# Tuning a nanobody against a cupin domain

The target is a cupin type-2 domain-containing protein from the Terrabacteria group.

Target sequence: MHREELMSTPQSWAGIVRTPPGSASGWHHHGEYDSYIYGISGKTRLEFGPGGKESLEGEPGDVLYIPKGIVHRELALGSEEGAAFLVRVGKGEPVINVDGPDE

Starting nanobody, numbered sequentially rather than by an antibody scheme: DVQLVESGGGLVQPGGSLRLSCAYSGSTYGIITMDWYRQAPGKERELVAGILLLYVRGADSTNYADSVKGRFTISRDSAKNTVYLQMNSLKPEDTAVYYCNADKSYYGKYYDYWGQGTQVTVSS

Co-folded model of the target and the binder:
Amino acid sequence: MHREELMSTPQSWAGIVRTPPGSASGWHHHGEYDSYIYGISGKTRLEFGPGGKESLEGEPGDVLYIPKGIVHRELALGSEEGAAFLVRVGKGEPVINVDGPDE
Amino acid sequence: DVQLVESGGGLVQPGGSLRLSCAYSGSTYGIITMDWYRQAPGKERELVAGILLLYVRGADSTNYADSVKGRFTISRDSAKNTVYLQMNSLKPEDTAVYYCNADKSYYGKYYDYWGQGTQVTVSS
């Protein structure tokens, strides 16, 4: 995963995130950050909810909102690099790894 | 704690319309889905419509039971913390208590909340 910072303030970060095809994250949340994601290219599967059984697939043009404290993981789908415009609003450590999905 | 309050039910003739509202309040941060369920006398509670709040804009944010597709529309107004169910072309078989349900995820814990319900009666 590659992040290009476009803007940063004491309360926010905005940038372009690029994800290699076939990559997957571990289970995590974003601490005290709310996140807004605009899909530029590629398709991403987001997994969340009890046992990780809930999911959505973000496509180019979709806008997602991930509130702080939502435990999730993302999987890059397909054979193309994924790209998204990401805004984080909040403070502190932006990625908090956890052992697994919601129970 | 999340509180859900349904309103907008009532008596309506077949072919008529109603709009239900579900206002959510309290510790509402992290609500990821809102659903409408209904329960007719002597029947099991069934899903009517759902909306995934993680989609701000996207084609797959809503889902519907087959029996209501094309007649019912779920929508939201995030500024008012309210989800709506627009019910058109109502039939006697739509008579039920309609319940709002919210699923919340917050720092690894999962929560499920229900409203008290609102009665919809479709009869001539």
């Amino acid at each position: 995963m590659h992040r290009e910072e476009l803007m940063s303030t004491p309360q926010s970060w905005a940038g372009i995130v690029r994800t290699p095809p076939g990559s997957a994250s571990g289970w995590h949340h974003h601490g005290e950050y709310d996140s807004y994601i605009y899909g530029i290219s590629g398709k991403t599967r987001l997994e969340f909810g009890p046992g990780g059984k809930e999911s959505l697939e973000g496509e180019p043009g979709d806008v997602l909102y991930i509130p702080k404290g939502i435990v999730h993981r993302e999987l890059a789908l397909g054979s193309e690099e994924g790209a998204a415009f990401l805004v984080r609003v909040g403070k502190g450590e932006p990625v908090i790894n956890v052992d697994g999905p919601d129970e | 704690d999340v509180q859900l309050v349904e309103s907008g039910g009532g008596l309506v003739q077949p072919g008529g319309s109603l709009r239900l509202s579900c206002a959510y309040s309290g510790s509402t941060y992290g609500i990821i889905t809102m659903d409408w369920y209904r329960q007719a006398p002597g029947k099991e509670r069934e899903l009517v419509a759902g909306i995934l709040l993680l989609y701000v804009r996207g084609a797959d944010s809503t889902n519907y039971a087959d029996s209501v597709k094309g007649r019912f529309t779920i929508s939201r107004d995030s500024a008012k913390n309210t989800v709506y169910l627009q019910m058109n072309s109502l039939k006697p078989e739509d008579t039920a208590v309609y319940y709002c349900n919210a699923d919340k995820s917050y720092y690894g814990k999962y929560y499920d909340y229900w409203g008290q319900g609102t009665q919809v009666t479709v009869s001539s």

Every structure here is computed, not measured, as is every verdict on whether a swap strengthens, weakens or preserves binding.

## First contacts in the CDR loops

The nanobody's Gly30, in CDR1, grazes the target's Pro67 and Ile70. Its Leu54, in CDR2, rests against target Phe48 and Leu56 and hydrogen-bonds to Tyr65, backbone to backbone. How does swapping Gly30 to Ala and Leu54 to Tyr change affinity?

Prediction: It probably lowers it sharply. The mutant has no reliable docked position. Tyrosine may be too large for the hydrophobic site, though either swap could be responsible.

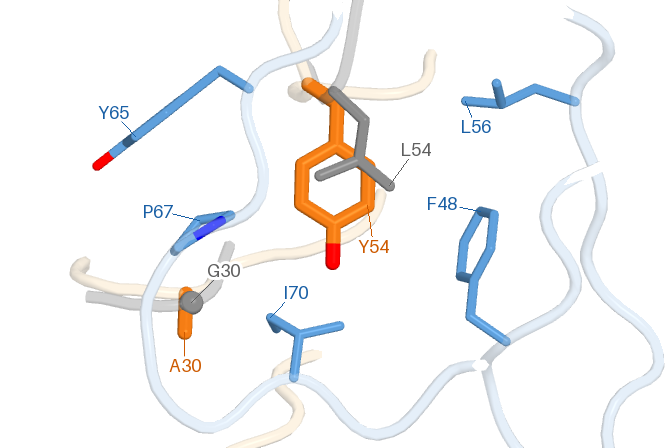
Leu54 to Tyr and Gly30 to Ala near target Phe48, Leu56 and Pro67, with old side chains gray, new ones orange and target residues blue. The close-ups each come from a single predicted structure, whose polar contacts are dashed; the text follows the consensus of the predictions, so the two can differ.

In CDR3, Tyr107 lies against the target's His29 and Gly69 and hydrogen-bonds to Glu32 and the backbones of Gly31 and Gly69. Does Tyr107 to Ser hurt binding?

Prediction: Yes, it hurts. Serine holds no lasting contact, probably because it is too small to fill the ring's place.

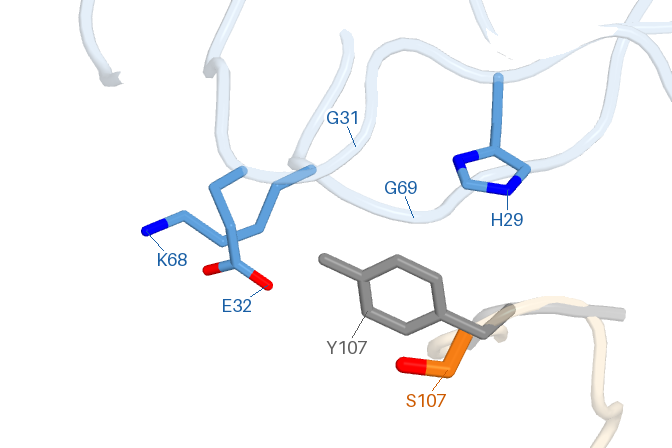
Tyr107 to Ser beside target His29, Gly31, Glu32 and Gly69.

## Around the target's strands

The nanobody's Leu52, in CDR2, touches target Phe48 and Leu56, while Asp103, in CDR3, has no stable partner. Is complex formation favoured or disfavoured by Leu52 to Lys with Asp103 to Met?

Prediction: Favoured, and this mutant becomes the baseline. Lys52 keeps both contacts and adds the target's Ser55, while Met103 reaches its Pro50. Lysine's long carbon stem can stand in for leucine, and methionine suits a nonpolar proline ring, so either swap could contribute.

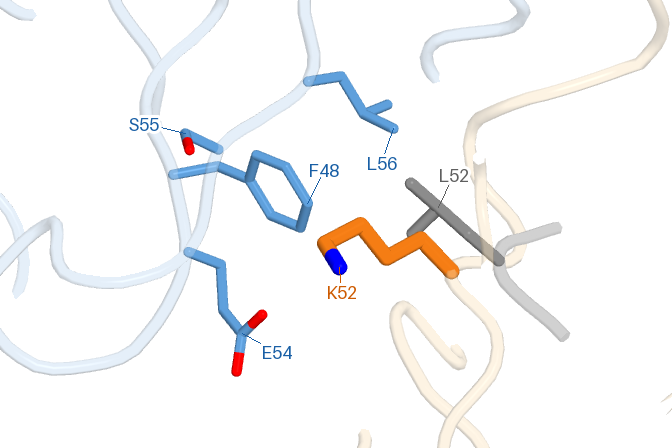
Leu52 to Lys among target Phe48, Glu54, Ser55 and Leu56.

CDR2's Tyr55 now lies across the target's Leu56, Asp62 and Leu64, hydrogen-bonding to Asp62. How does Tyr55 to Arg fare against the baseline?

Prediction: It fares better and is carried forward. Arg55 still touches both leucines, forms a salt bridge with Asp62 and hydrogen-bonds to the target's Glu57 backbone. A greasy stem with a positive tip seems to suit a hydrophobic patch bordered by an acid.

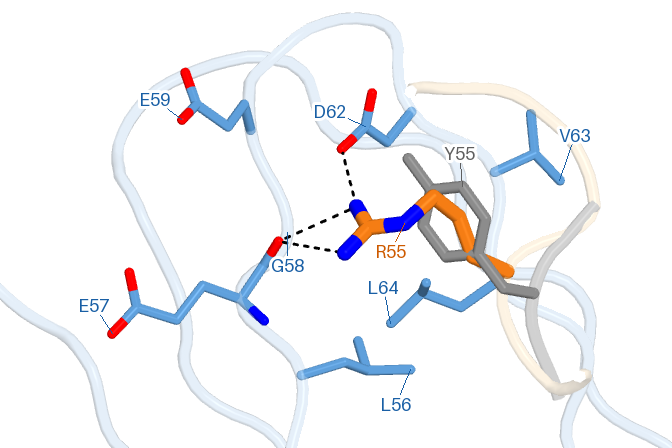
Tyr55 to Arg near target Leu56, Glu57, Asp62 and Leu64.

## The target's loops and strand edge

CDR1's Tyr29 touches target Asp34, Pro67 and Lys68, with hydrogen bonds to Asp34 and the Lys68 backbone. In CDR3, Tyr107 sits by target His29 and Gly69, and Gly108 shares a backbone hydrogen bond with target Asp102. Should we worry about combining Tyr29 to Thr, Tyr107 to Trp and Gly108 to Tyr?

Prediction: Yes, binding worsens greatly. Thr29 only skims the target. Trp107 stays in place but loses the hydrogen bonds to Gly31 and Glu32, and Tyr108 trades Asp102 for the target's His29, Val71 and Val98. Neighbouring bulky rings may strain the loop, but no swap is isolated.

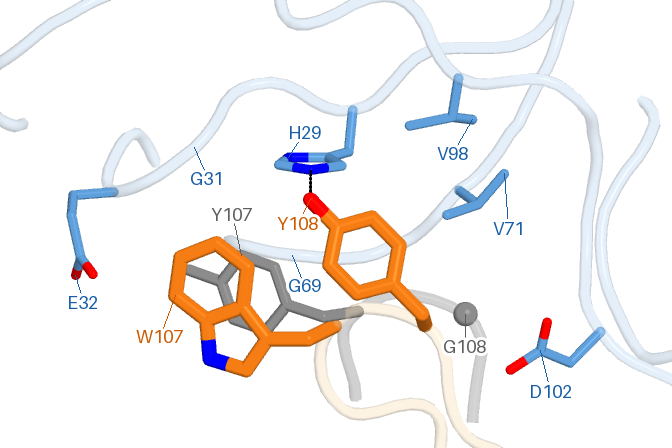
Tyr107 to Trp and Gly108 to Tyr near target His29, Glu32, Val71 and Asp102.

Gly58, in CDR2, makes only glancing contact with the target's Asp62. What does Gly58 to Val do to affinity?

Prediction: It probably lowers it a great deal, and no convincing complex emerges. So faint a contact cannot explain that. The loop may need a backbone shape that glycine adopts easily and branched valine resists.

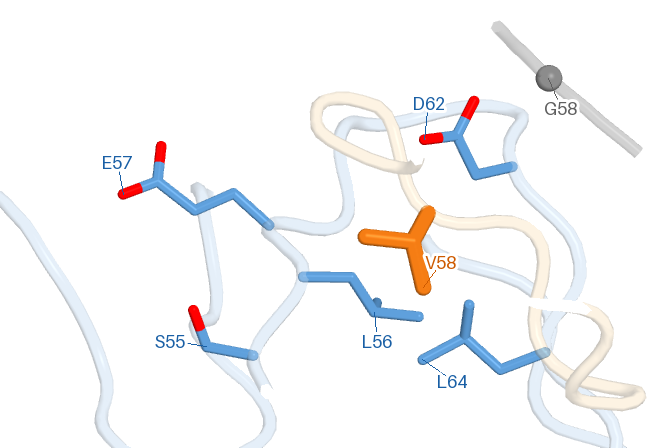
Gly58 to Val, laid onto the baseline's pose, near target Leu56, Glu57 and Asp62.

The nanobody's Val56 pairs backbones with target Val63 and touches both it and Tyr65, while Gly108 bonds to target Asp102. Do Val56 to Trp and Gly108 to Tyr harm binding?

Prediction: Yes, badly. Trp56 keeps valine's contacts and adds the target's Tyr36. Tyr108 touches Val98 and Asp102 but loses the backbone bond, and the neighbouring Lys109 loses a salt bridge to Asp102. Gly108 to Tyr is a suspect, having now appeared in two weaker mutants, but Trp56 is not cleared.

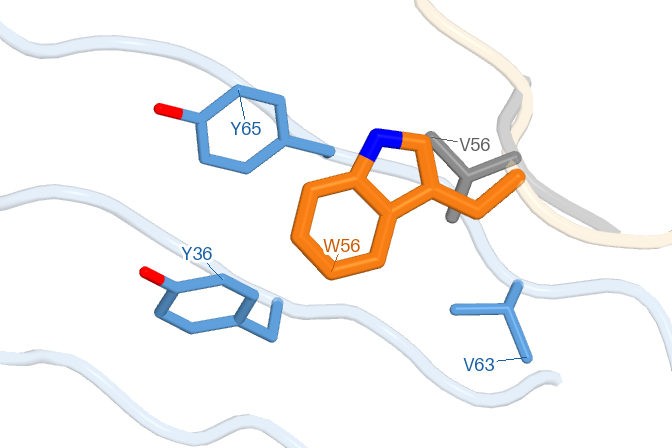
Val56 to Trp beside target Tyr36, Val63 and Tyr65.

## CDR1 and CDR2 around Phe48

The nanobody's Tyr29 still engages target Asp34, Pro67 and Lys68, Gly30 brushes Pro67 and Ile70, and Arg55 pairs with Asp62. Do Tyr29 to Ala, Gly30 to Arg and Arg55 to Lys together favour or disfavour the complex?

Prediction: They favour it, giving a new baseline. Ala29 lets go of the target, but Arg30 hydrogen-bonds to the Lys68 backbone and leans on Lys68 and Ile70. Lys55 preserves arginine's contacts, salt bridge included, and Lys52 now reaches the target's Glu54. Arg30 plausibly takes over Tyr29's job, though the credit cannot be divided.

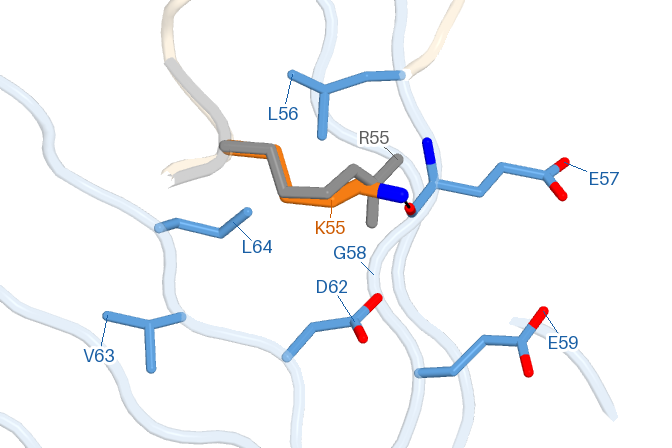
Arg55 to Lys near target Leu56, Glu57, Asp62 and Leu64.

CDR1's Ile32 nestles against the target's Phe48 and Ile70. How does Ile32 to Arg compare with the baseline?

Prediction: It fares far worse, with no dependable binding arrangement. A long, charged side chain is probably a poor fit between these hydrophobic residues.

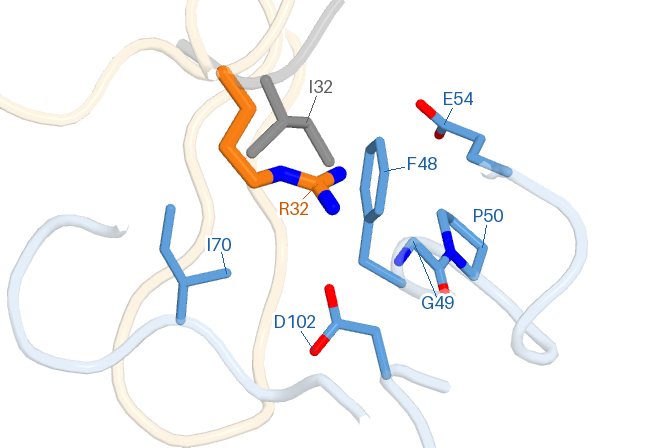
Ile32 to Arg near target Phe48 and Ile70.

The nanobody's Leu54 rests on that same Phe48 and bonds to the target's Tyr65 backbone. Is Leu54 to Thr cause for concern?

Prediction: Yes, binding falls steeply and the docking becomes uncertain. Threonine could in principle make the same backbone bond, so the likelier problem is that its short, polar branch cannot reproduce leucine's fit.

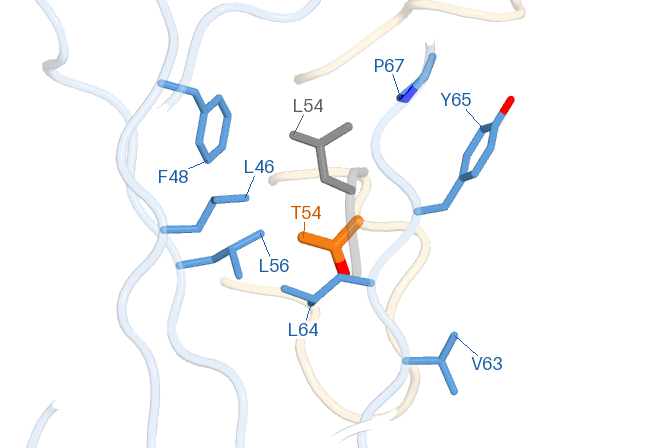
Leu54 to Thr, laid onto the baseline's pose, near target Phe48, Leu56 and Tyr65.

## CDR3 beside Gly69 and Ile70

The nanobody's Tyr106 grazes target Gly69, while Tyr107 covers His29, Gly31 and Gly69 and hydrogen-bonds to Gly31, Glu32 and Gly69. How do Tyr106 to Gln and Tyr107 to Leu affect affinity?

Prediction: They probably leave it about unchanged, so the baseline stays. Gln106 remains peripheral. Leu107 drops the bonds to Gly31 and Glu32 but keeps the His29 contact and the Gly69 backbone bond. Set beside the serine mutant, this suggests that hydrophobic bulk matters more here than tyrosine's hydroxyl.

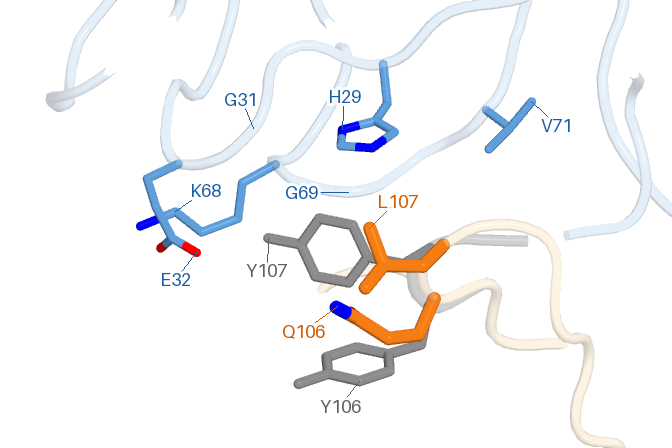
Tyr107 to Leu and Tyr106 to Gln near target His29, Glu32 and Gly69.

The nanobody's Lys52 touches target Phe48 and Leu56 and forms a salt bridge with Glu54. Tyr107 holds its usual site, and Gly108 hovers near target Gly69, Val71 and Asp102. Does binding suffer from Lys52 to Asn, Tyr107 to Gln and Gly108 to Tyr?

Prediction: Yes, it does. Asn52 retains only Leu56, and Gln107 disengages. Tyr108 takes up some of the vacated contacts, touching Gly31 and Gly69 and hydrogen-bonding to Glu32. That apparently cannot offset the combined losses.

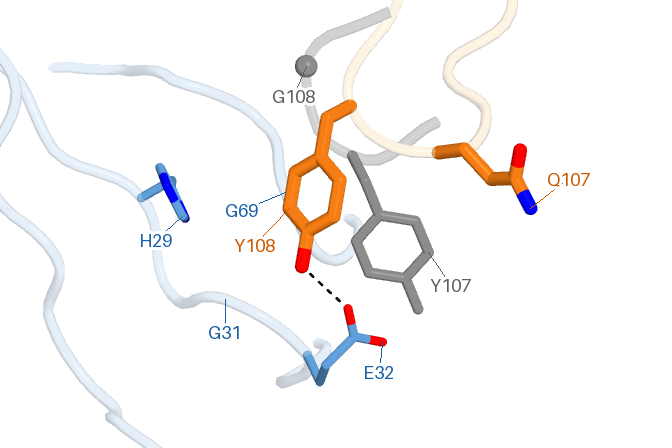
Tyr107 to Gln and Gly108 to Tyr near target His29, Gly31, Glu32 and Gly69, with the baseline laid onto the mutant's pose.

Lys52 has its salt bridge to target Glu54, and CDR3's Ser105 lightly brushes target Gly69, Ile70 and Val71. Is the complex favoured or disfavoured by Lys52 to Leu with Ser105 to Trp?

Prediction: Strongly disfavoured. Leu52 keeps Phe48 and Leu56 but cannot form the salt bridge. Trp105 gains contacts with the target's Lys68, Gly69, Ile70 and Asp102, while the nanobody's Arg30 leaves Ile70 and ends up near the like charge of Lys68. Both the lost charge pair and crowding could contribute.

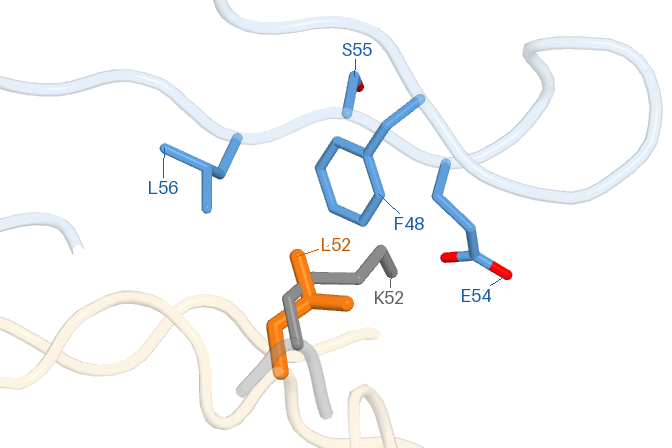
Lys52 to Leu among target Phe48, Glu54, Ser55 and Leu56.

Ser105, with its light touch on the target's Gly69 to Val71 stretch, also changes alone. How does Ser105 to Thr fare?

Prediction: It fares worse. Thr105 settles against Ile70 and no established contact is lost, so the contacts do not explain the drop.

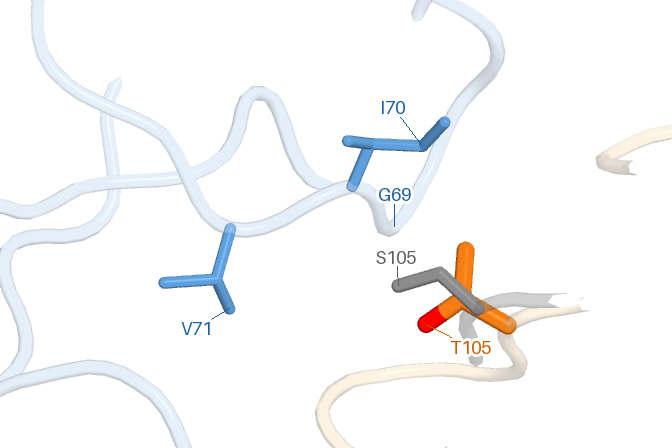
Ser105 to Thr beside target Gly69, Ile70 and Val71.

## Across the interface

The nanobody's Gly58 skims target Asp62, and Tyr107 lies against His29 and Gly69. CDR3's Tyr110 touches target Gly49, Pro50 and Asp102 and hydrogen-bonds to the Gly49 backbone. Should Gly58 to Asn, Tyr107 to Gln and Tyr110 to Ile worry us?

Prediction: Yes, binding is much weaker. Asn58 gains a hydrogen bond to Asp62, but the neighbouring Arg57 loses its backbone bond to target Val63. Gln107 keeps only the Gly69 backbone bond, and Ile110 loses Gly49. The damage is probably spread over several sites.

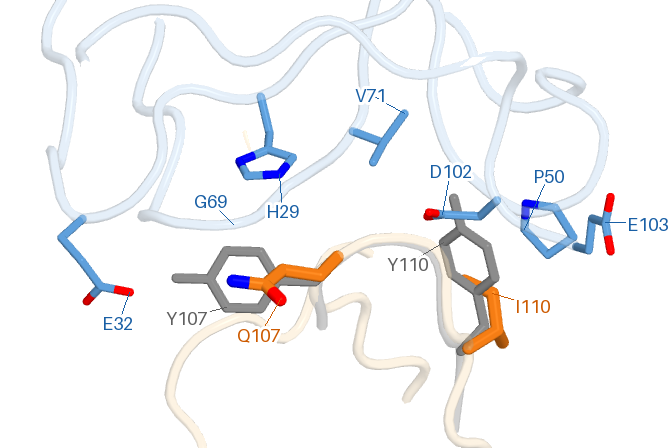
Tyr107 to Gln and Tyr110 to Ile near target His29, Pro50, Gly69 and Asp102.

The nanobody's Ile32 contacts target Phe48 and Ile70, and Ser105 grazes Ile70 too. How do Ile32 to Met and Ser105 to Asn change affinity?

Prediction: They probably lower it. Met32 keeps both partners and adds the target's Pro67, and Asn105 meets Ile70, but Arg30 loses its hold there. Crowding is possible, although neither swap is tested alone.

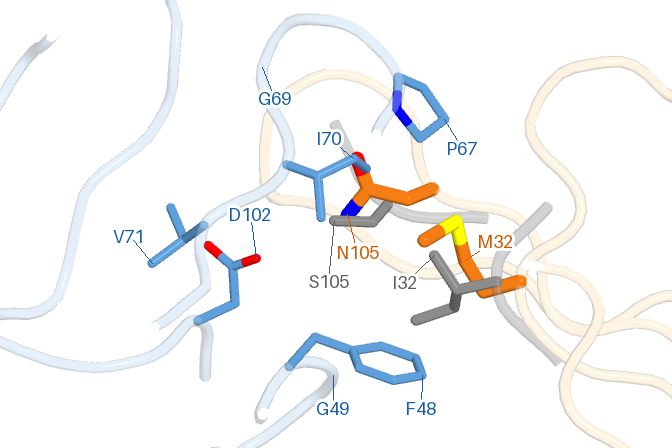
Ile32 to Met and Ser105 to Asn near target Phe48, Pro67 and Ile70.

The nanobody's Ile32 and Leu54 both lean on target Phe48, while Lys55 pairs with Asp62. Do Ile32 to Val, Leu54 to Ile and Lys55 to Arg hurt binding?

Prediction: Yes, severely, leaving no trustworthy pose. Arg55 served in an earlier baseline, so suspicion falls on the other two swaps. Even small changes of shape may spoil the fit around Phe48.

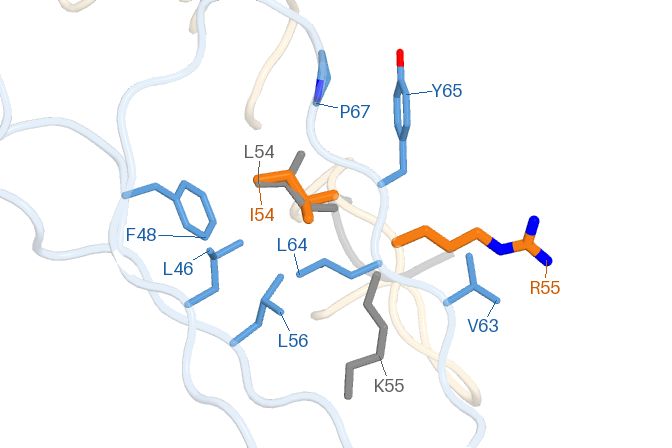
Leu54 to Ile and Lys55 to Arg near target Phe48, Leu56 and Leu64.

## What this target wants

The best design carries Tyr29 to Ala, Gly30 to Arg, Leu52 to Lys, Tyr55 to Lys and Asp103 to Met. It is predicted to bind far better than the starting nanobody, with a confidently modelled interface.

Final sequence: DVQLVESGGGLVQPGGSLRLSCAYSGSTARIITMDWYRQAPGKERELVAGIKLLKVRGADSTNYADSVKGRFTISRDSAKNTVYLQMNSLKPEDTAVYYCNAMKSYYGKYYDYWGQGTQVTVSS

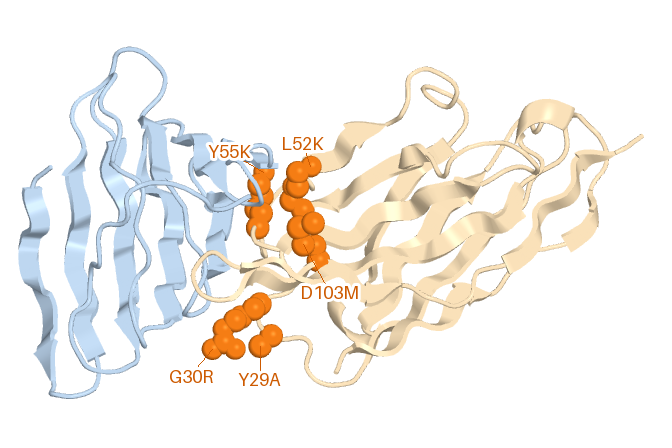
The whole final complex, with the target pale blue, the nanobody pale orange and side chains that differ from the start as orange spheres.

The predictions favour a snug hydrophobic centre, with the nanobody's Ile32 and Leu54 against the target's Phe48. Leu54, Val56 and Arg57 supply backbone bonds to target Tyr65 and Val63, and Gly58 is best left as glycine. Alongside, they favour long, positive side chains: lysine at 52 for target Glu54, and lysine or arginine at 55 for target Asp62, with their stems covering hydrophobic surface.

Against the target's loops, the favoured nanobody places Arg30 by Lys68 and Ile70, and Met103 and Tyr110 by Pro50, though none of these is tested alone. Position 107 appears to need hydrophobic bulk against target His29 and Gly69, from tyrosine or possibly leucine.

The predictions argue against charge at nanobody position 32, reshaping Leu54, shrinking position 107 to serine and enlarging Ser105. Tyrosine at 108 is also suspect, though it only appears alongside other swaps. Extra contacts alone are a poor guide, since several mutants add them and are still predicted to bind less well.